Biochemist: The starting design is a nanobody, numbered sequentially along its chain: EVQLAESGGGLVEPGGSLRLSCAASGRNFSSFTFGWGRQAPGKQRELVATIFPNGLTLYVDSVKGRFTISRDNAKNTVYLQMNSLKPEDTAVYYCNASRPTVSGDNYDSWGQGTQVTVSS

Its target is the toxin RelG from Flavisolibacter ginsenosidimutans: MYKVFVSEKVENEVKKIPIQYAKKIVEKINLLSENPRPYGNNKLSGFDNLYRIRVGIYRIIYTIEDEILTVEVVKVDHRNSAYK

Backbone model:
């Protein structure tokens, strides 16, 4: 099983999200401990060990370190955040 | 499959308190995410509080600091402690259980609800 780390900063960002989406986001993050590369994941080119999955209009950006069985959630944001 | 039964609703004055209970039956209580939703007359049901298996909680802003969700895995029971109740909290309150599946489908179940009325 992978250890999944979520910083206080990321946790606080999730708490600002409407609860129906935040609930789904947290459930998806928790599943990363069982499978860090779930169906629909994307490895981000140009980065070592950086991955993305989507939950509705949100995306979860995270790293995978297989050698120490660790996932770190780096960011959760609106997938259209490129507009601003 | 999990079945949910709410209790503890009633009539209370503004500023008062109520504690709702949700008895969950079925296997694997400790693996479920639980929540409380509410539906006021003429409105859609909204989720107001969630508690995850690891104990993390989420709330909507309108109830933060006033409502507390908790779970007792030994009793297979979820609670919503509601303090400083306001007339706008009047609604039918529903218990929710959910668990994501590996295939991407979510199991999601709601109880039949318990009425909370806050009026002077």
């Amino acid at each position: 099983m992978y250890k999944v780390f979520v910083s206080e900063k990321v946790e606080n960002e999730v708490k600002k999200i409407p609860i129906q989406y935040a609930k789904k986001i947290v459930e998806k993050i928790n599943l990363l401990s069982e499978n860090p590369r779930p169906y629909g994941n994307n490895k981000l080119s140009g980065f070592d060990n950086l991955y993305r999955i989507r939950v509705g209009i949100y995306r979860i950006i995270y790293t995978i370190e297989d050698e120490i069985l660790t996932v770190e959630v780096v960011k959760v944001d609106h997938r259209n955040s490129a507009y601003k | 499959e999990v079945q949910l039964a709410e209790s503890g609703g009633g009539l209370v004055e503004p500023g008062g308190s109520l504690r709702l209970s949700c008895a969950a039956s079925g296997r694997n209580f400790s693996s479920f995410t639980f929540g409380w939703g509410r539906q006021a007359p003429g409105k859609q049901r909204e989720l107001v509080a969630t508690i995850f298996p690891n104990g993390l909680t989420l709330y909507v802003d309108s109830v933060k600091g006033r409502f507390t969700i908790s779970r007792d895995n030994a009793k297979n029971t979820v609670y919503l402690q509601m303090n400083s109740l306001k007339p706008e909290d009047t609604a039918v309150y529903y218990c929710n259980a959910s668990r994501p599946t590996v295939s991407g489908d979510n199991y999601d179940s709601w109880g039949q609800g318990t009425q909370v009325t806050v009026s002077s």

How does the nanobody sit?

Structural biologist: Against a mostly helical surface. In CDR2, Phe52 lies against target Lys23, Val26 and Glu27, Leu56 against Glu11 and Val26, and Leu58 against Ile19 and Ala22. Framework Leu47 and Val60 also meet Ile19. Thr33 in CDR1 hydrogen-bonds to target Glu27. In CDR3, Asn96 bonds to Lys23 and Ser98 to both Lys23 and Glu27, while Pro100 rests on Glu27 and Leu31. All structures and binding changes here come from computation, not measurement.

Biochemist: Take the binder's tyrosine 59 to glutamine. The tyrosine only grazes target Ile19.

Structural biologist: Predicted binding is essentially unchanged. Glutamine grazes Ile19 too, so the ring seems to contribute little. The starting design remains our template, the best so far, on which each mutant is built and judged.

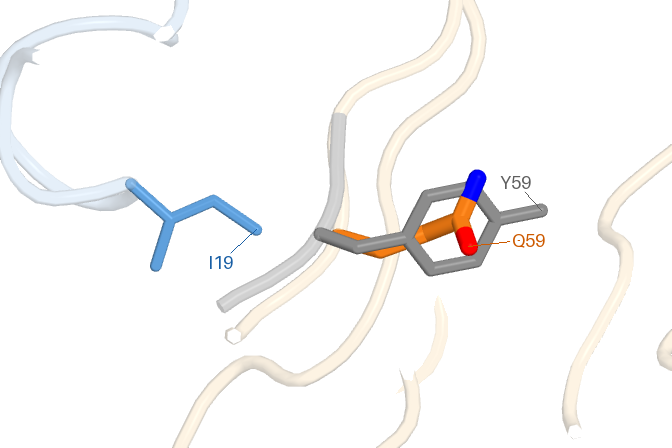
Tyrosine 59 to glutamine near target Ile19, with the old side chain gray, the new one orange and target residues blue. The close-ups each come from a single predicted structure, whose polar contacts are dashed; the discussion ignores those that don't recur across predictions.

Biochemist: What about threonine 101 to serine, in CDR3, where it brushes target Leu31?

Structural biologist: That is a predicted gain, and it becomes the template. Serine still brushes Leu31, and binder Val60 leaves target Ile19. Neither explains the improvement.

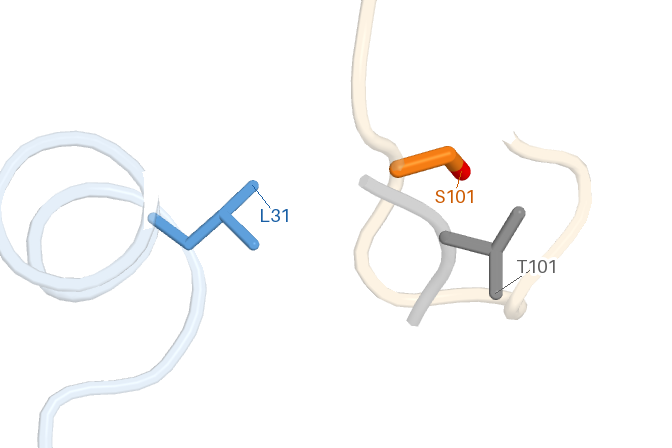
Threonine 101 to serine beside target Leu31.

Biochemist: And phenylalanine 52 to valine? In this template the ring covers target Lys23 and Val26.

Structural biologist: The modelled interaction gets weaker. Valine keeps Val26 but loses Lys23, although binder Leu56 picks up target Glu11. The ring probably covers the hydrocarbon stretch of the lysine in a way valine cannot.

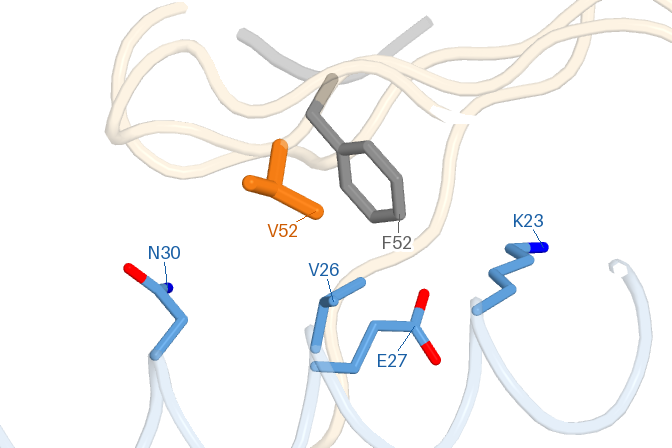
Phenylalanine 52 to valine, with target Lys23, Val26, Glu27 and Asn30.

Biochemist: Serine 98 hydrogen-bonds to target Lys23 and Glu27. What does serine 98 to arginine do?

Structural biologist: It brings a large predicted loss, and the binder cannot be placed reliably. Arginine could in principle pair with Glu27, but it is probably too long for this spot and puts positive charge beside Lys23.

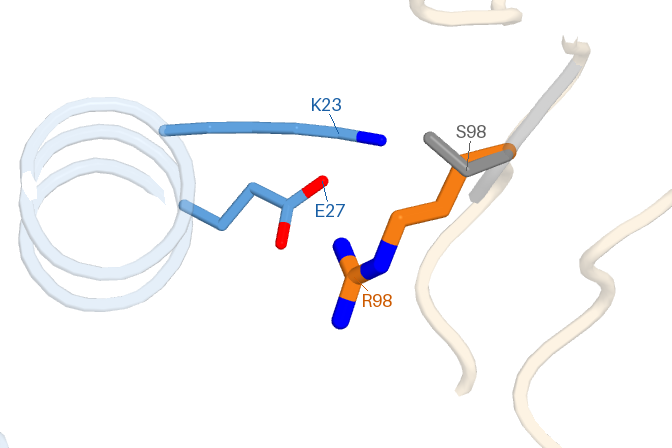
Serine 98 to arginine, overlaid on the template's pose, with target Lys23 and Glu27.

Biochemist: How about leucine 58 to isoleucine? The leucine now touches target Lys15, Ile19 and Ala22.

Structural biologist: This mutant is expected to be a weaker binder. Isoleucine holds Ile19 and Ala22 but loses Lys15. It is the same size as leucine but branches nearer the backbone, so shape likely matters.

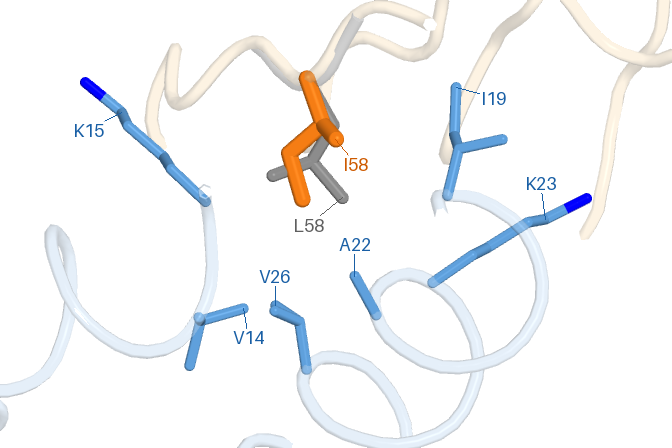
Leucine 58 to isoleucine, with target residues including Lys15, Ile19, Ala22 and Lys23.

Biochemist: Then asparagine 54 to lysine, at a CDR2 position with no lasting hold on the target?

Structural biologist: Predicted binding is stronger, so Lys54 joins the template. It finds no regular partner either. A longer-range attraction to the target's glutamates is conceivable, but the contacts give no explanation.

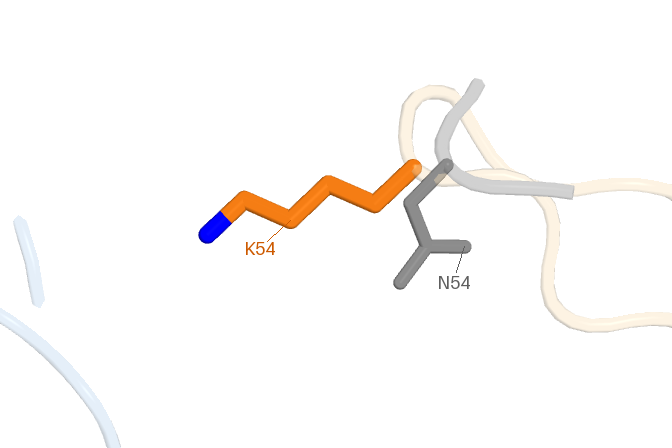
Asparagine 54 to lysine, with no target residue near enough to draw.

Biochemist: Consider asparagine 28 to threonine with phenylalanine 52 to tyrosine. Asn28, in CDR1, stays clear of the target, while Phe52 covers its Lys23 and Val26.

Structural biologist: The pair gives a predicted loss. Thr28 also stays clear, and Tyr52 keeps only Val26. Binder Val60 regains Ile19, but Thr50 loses its contact with Lys23, and Ser98 both its hydrogen bonds. The added hydroxyl may disturb that cluster, though the two swaps cannot be separated.

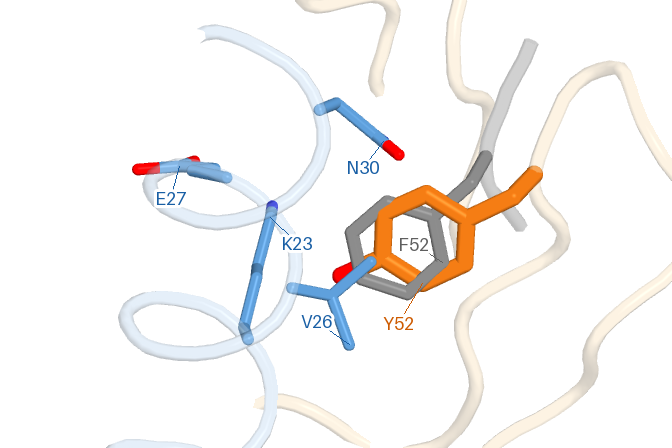
Phenylalanine 52 to tyrosine, with target Lys23, Val26, Glu27 and Asn30.

Biochemist: And phenylalanine 52 to leucine alone, replacing that same ring over Lys23 and Val26?

Structural biologist: The modelled interaction weakens. Leucine touches Val26 and Glu27 but misses Lys23. Binder Thr33 gains contact with Lys23 and a hydrogen bond to Glu27, and Thr50 reaches Ile19, yet these apparently cannot replace the flat ring.

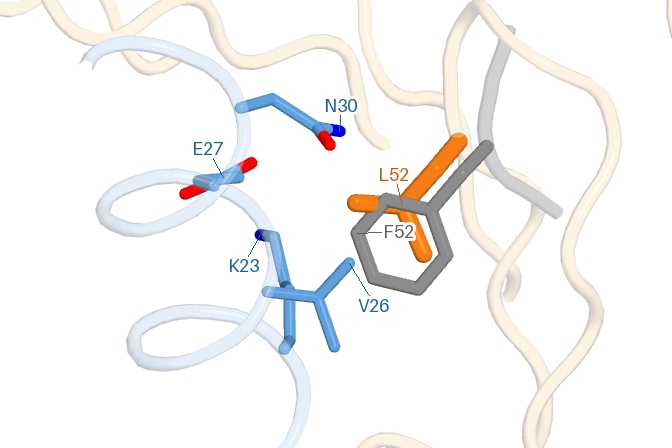
Phenylalanine 52 to leucine, with target Lys23, Val26, Glu27 and Asn30.

Biochemist: What of tyrosine 59 to arginine, at that glancing contact with target Ile19?

Structural biologist: Predicted binding is weaker. The binder adopts a different pose, with a backbone hydrogen bond between Arg59 and target Asn30. Since glutamine is tolerated, arginine's charge or length is a likelier cause than the missing ring.

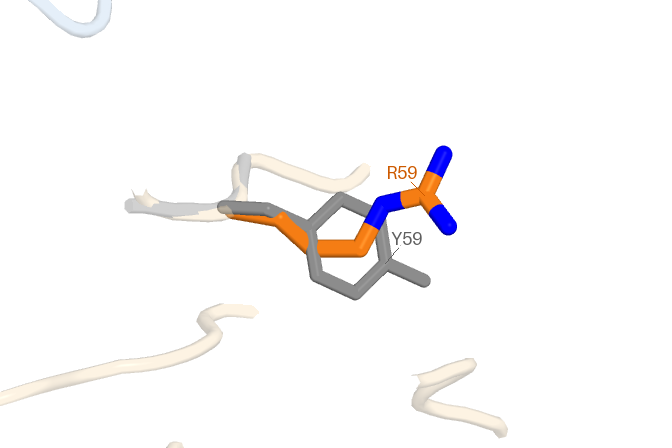
Tyrosine 59 to arginine, with the template overlaid on the mutant's pose and no target residue near enough to draw.

Biochemist: Take leucine 56 to asparagine with threonine 57 to serine. Leu56 rests on target Val26, and Thr57 skims Lys15.

Structural biologist: That mutant is expected to be a much weaker binder, and no dependable pose emerges. A polar amide is a poor partner for valine, which may be the trouble, but the serine could contribute too.

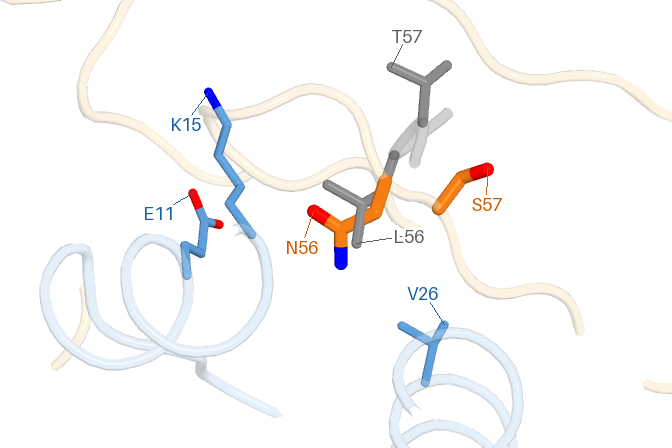
Leucine 56 to asparagine and threonine 57 to serine, with target Glu11, Lys15 and Val26.

Biochemist: In CDR3, what about proline 100 to alanine with aspartate 108 to glutamate? Pro100 meets target Glu27 and Leu31, and Asp108 has no consistent partner.

Structural biologist: The modelled interaction gets stronger, and both swaps enter the template. Ala100 keeps only Glu27, Glu108 just reaches target Lys23, and binder Ser98 loses its bond to Glu27. Alanine may relax the loop, or the longer acid may bring its charge nearer the lysine. Neither swap can be credited alone.

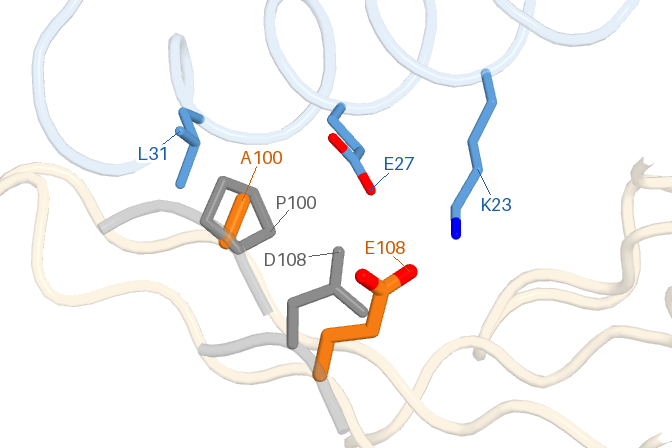
Proline 100 to alanine and aspartate 108 to glutamate, with target Lys23, Glu27 and Leu31.

Biochemist: How does leucine 58 to isoleucine fare on this template, where the leucine touches target Lys15, Ile19, Ala22 and Lys23?

Structural biologist: Here the predicted loss is large. Isoleucine keeps just Ile19 and Ala22, and a new salt bridge from binder Glu108 to Lys23 does not rescue it. Leucine now spans more of the target, so perhaps there is more to lose.

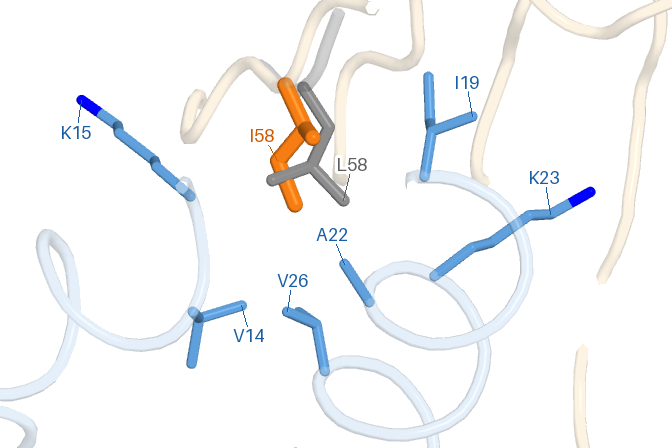
Leucine 58 to isoleucine on the updated template, with target residues including Lys15, Ile19, Ala22 and Lys23.

Biochemist: And valine 102 to asparagine? That CDR3 valine leans on target Leu31 and Glu34.

Structural biologist: Predicted binding holds about level, and the template stays. Asparagine retains Leu31 without Glu34, suggesting that this edge of the site accepts a modest polar side chain.

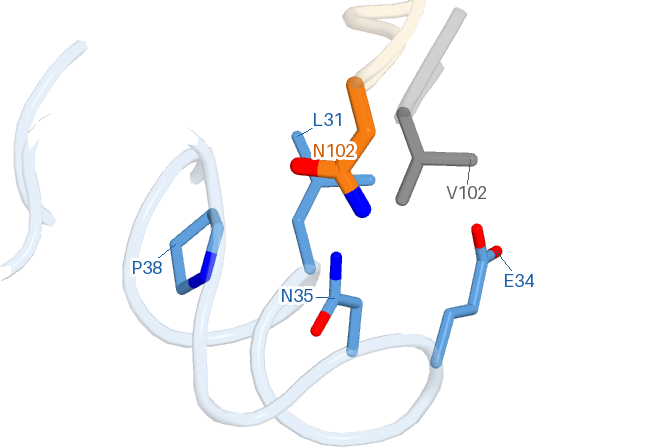
Valine 102 to asparagine, with target Leu31, Glu34, Asn35 and Pro38.

Biochemist: What about serine 101 to leucine, at its light contact with target Leu31?

Structural biologist: It is a predicted loss. Leucine gets no firmer hold on Leu31. Binder Thr33 gains Glu27 and Leu47 gains Lys23, but Leu58 loses Lys15 and Lys23, and framework Lys64 loses a hydrogen bond to the backbone of target Lys15. With serine also favored over threonine, extra bulk here may unsettle the wider fit.

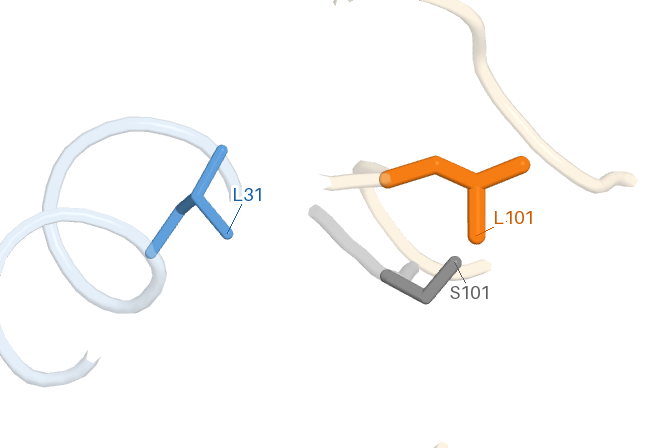
Serine 101 to leucine beside target Leu31.

Biochemist: Consider phenylalanine 52 to isoleucine with valine 102 to phenylalanine. Phe52 covers target Lys23 and Val26, and Val102 meets Leu31 and Glu34.

Structural biologist: Predicted binding is far weaker. Ile52 keeps only Val26, Phe102 only Leu31, and binder Leu58 slips off Lys23. Thr33 and Ser98 gain hydrogen bonds to Glu27, and Glu108 a salt bridge to Lys23, without making up the difference. Every replacement at 52 gives up Lys23, which makes isoleucine a suspect, but the bulky Phe102 may share the blame.

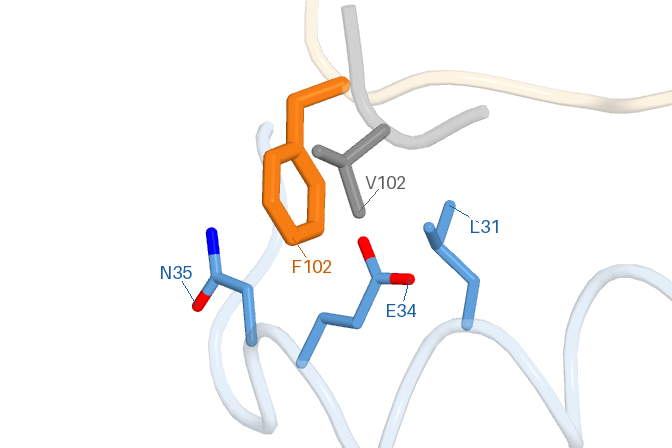
Valine 102 to phenylalanine, with target Leu31, Glu34 and Asn35.

Biochemist: And leucine 56 to serine by itself, where the leucine rests on target Val26?

Structural biologist: The modelled interaction gets much weaker. Serine falls out of contact and the pose shifts, with binder Leu58 losing Lys15 and Lys23, and Lys64 its backbone bond to Lys15. The hydrophobic contact with Val26 seems to hold CDR2 in place.

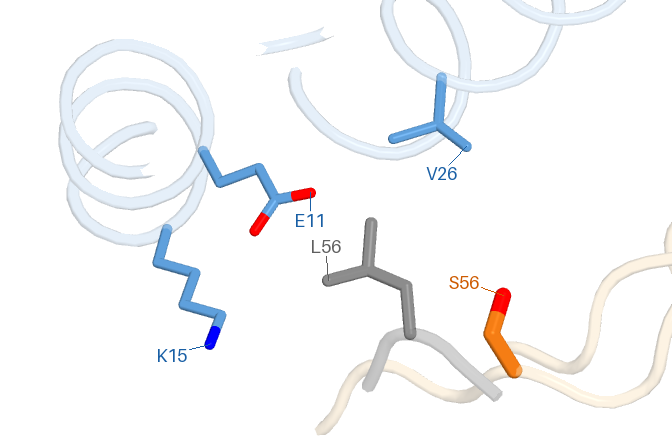
Leucine 56 to serine, with target Glu11, Lys15 and Val26.

Biochemist: Next door, what does threonine 57 to leucine do? The threonine only skims target Lys15.

Structural biologist: It gives a large predicted loss. Leucine makes no sustained contact, while binder Glu108 forms its salt bridge to Lys23. The contacts don't account for so big a drop. Threonine may support the local backbone shape that positions Leu56 and Leu58.

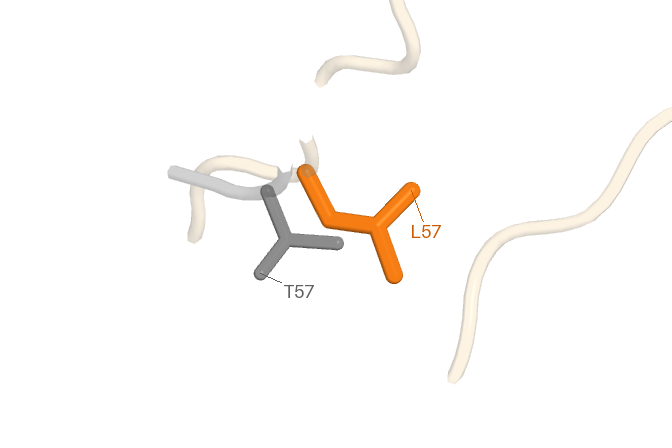
Threonine 57 to leucine, with no target residue near enough to draw.

Biochemist: And leucine 58 to tryptophan, amid target Lys15, Ile19, Ala22 and Lys23?

Structural biologist: This is expected to be a much weaker binder, with no trustworthy placement. The indole is probably too big for the space. Together with isoleucine, it suggests that both size and branching matter here.

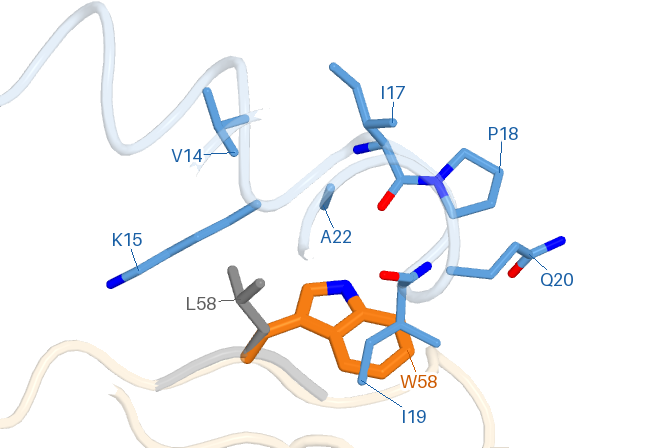
Leucine 58 to tryptophan, overlaid on the template's pose, with target residues including Lys15, Ile19 and Ala22.

Biochemist: Which design comes out best overall?

Structural biologist: The one carrying asparagine 54 to lysine, proline 100 to alanine, threonine 101 to serine and aspartate 108 to glutamate. Its predicted binding is far stronger than the starting design's, though confidence in the modelled interface is only moderate.

Its sequence is: EVQLAESGGGLVEPGGSLRLSCAASGRNFSSFTFGWGRQAPGKQRELVATIFPKGLTLYVDSVKGRFTISRDNAKNTVYLQMNSLKPEDTAVYYCNASRASVSGDNYESWGQGTQVTVSS

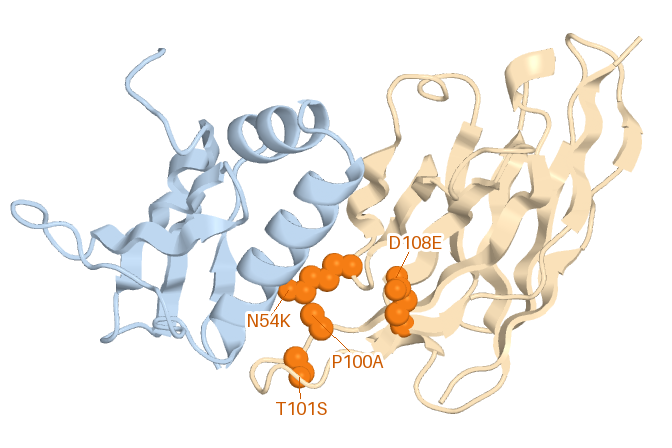
The whole final complex, target pale blue and binder pale orange, with side chains that differ from the start as orange spheres.

Biochemist: So what does this target want from a binder?

Structural biologist: The predictions favor a closely fitted hydrophobic CDR2: Phe52 over target Lys23 and Val26, Leu56 on Val26, and Leu58 among Lys15, Ile19, Ala22 and Lys23, with threonine kept at 57. Around it, binder Leu47 meets Ile19, Lys64 bonds to the Lys15 backbone, Thr50 touches Lys23, and the compact polar Asn96 and Ser98 hydrogen-bond to that same lysine. Toward target Glu27, Leu31 and Glu34, they favor small CDR3 residues: alanine at 100, paired with glutamate at 108, serine at 101, and valine or asparagine at 102. Lysine is preferred at 54, for unclear reasons.

They argue against replacing Phe52, making 56 polar, altering the shape of 58, putting leucine at 57 or 101, and putting arginine at 59 or 98. In these models, extra hydrogen bonds or a salt bridge do not compensate for a poorer hydrophobic fit.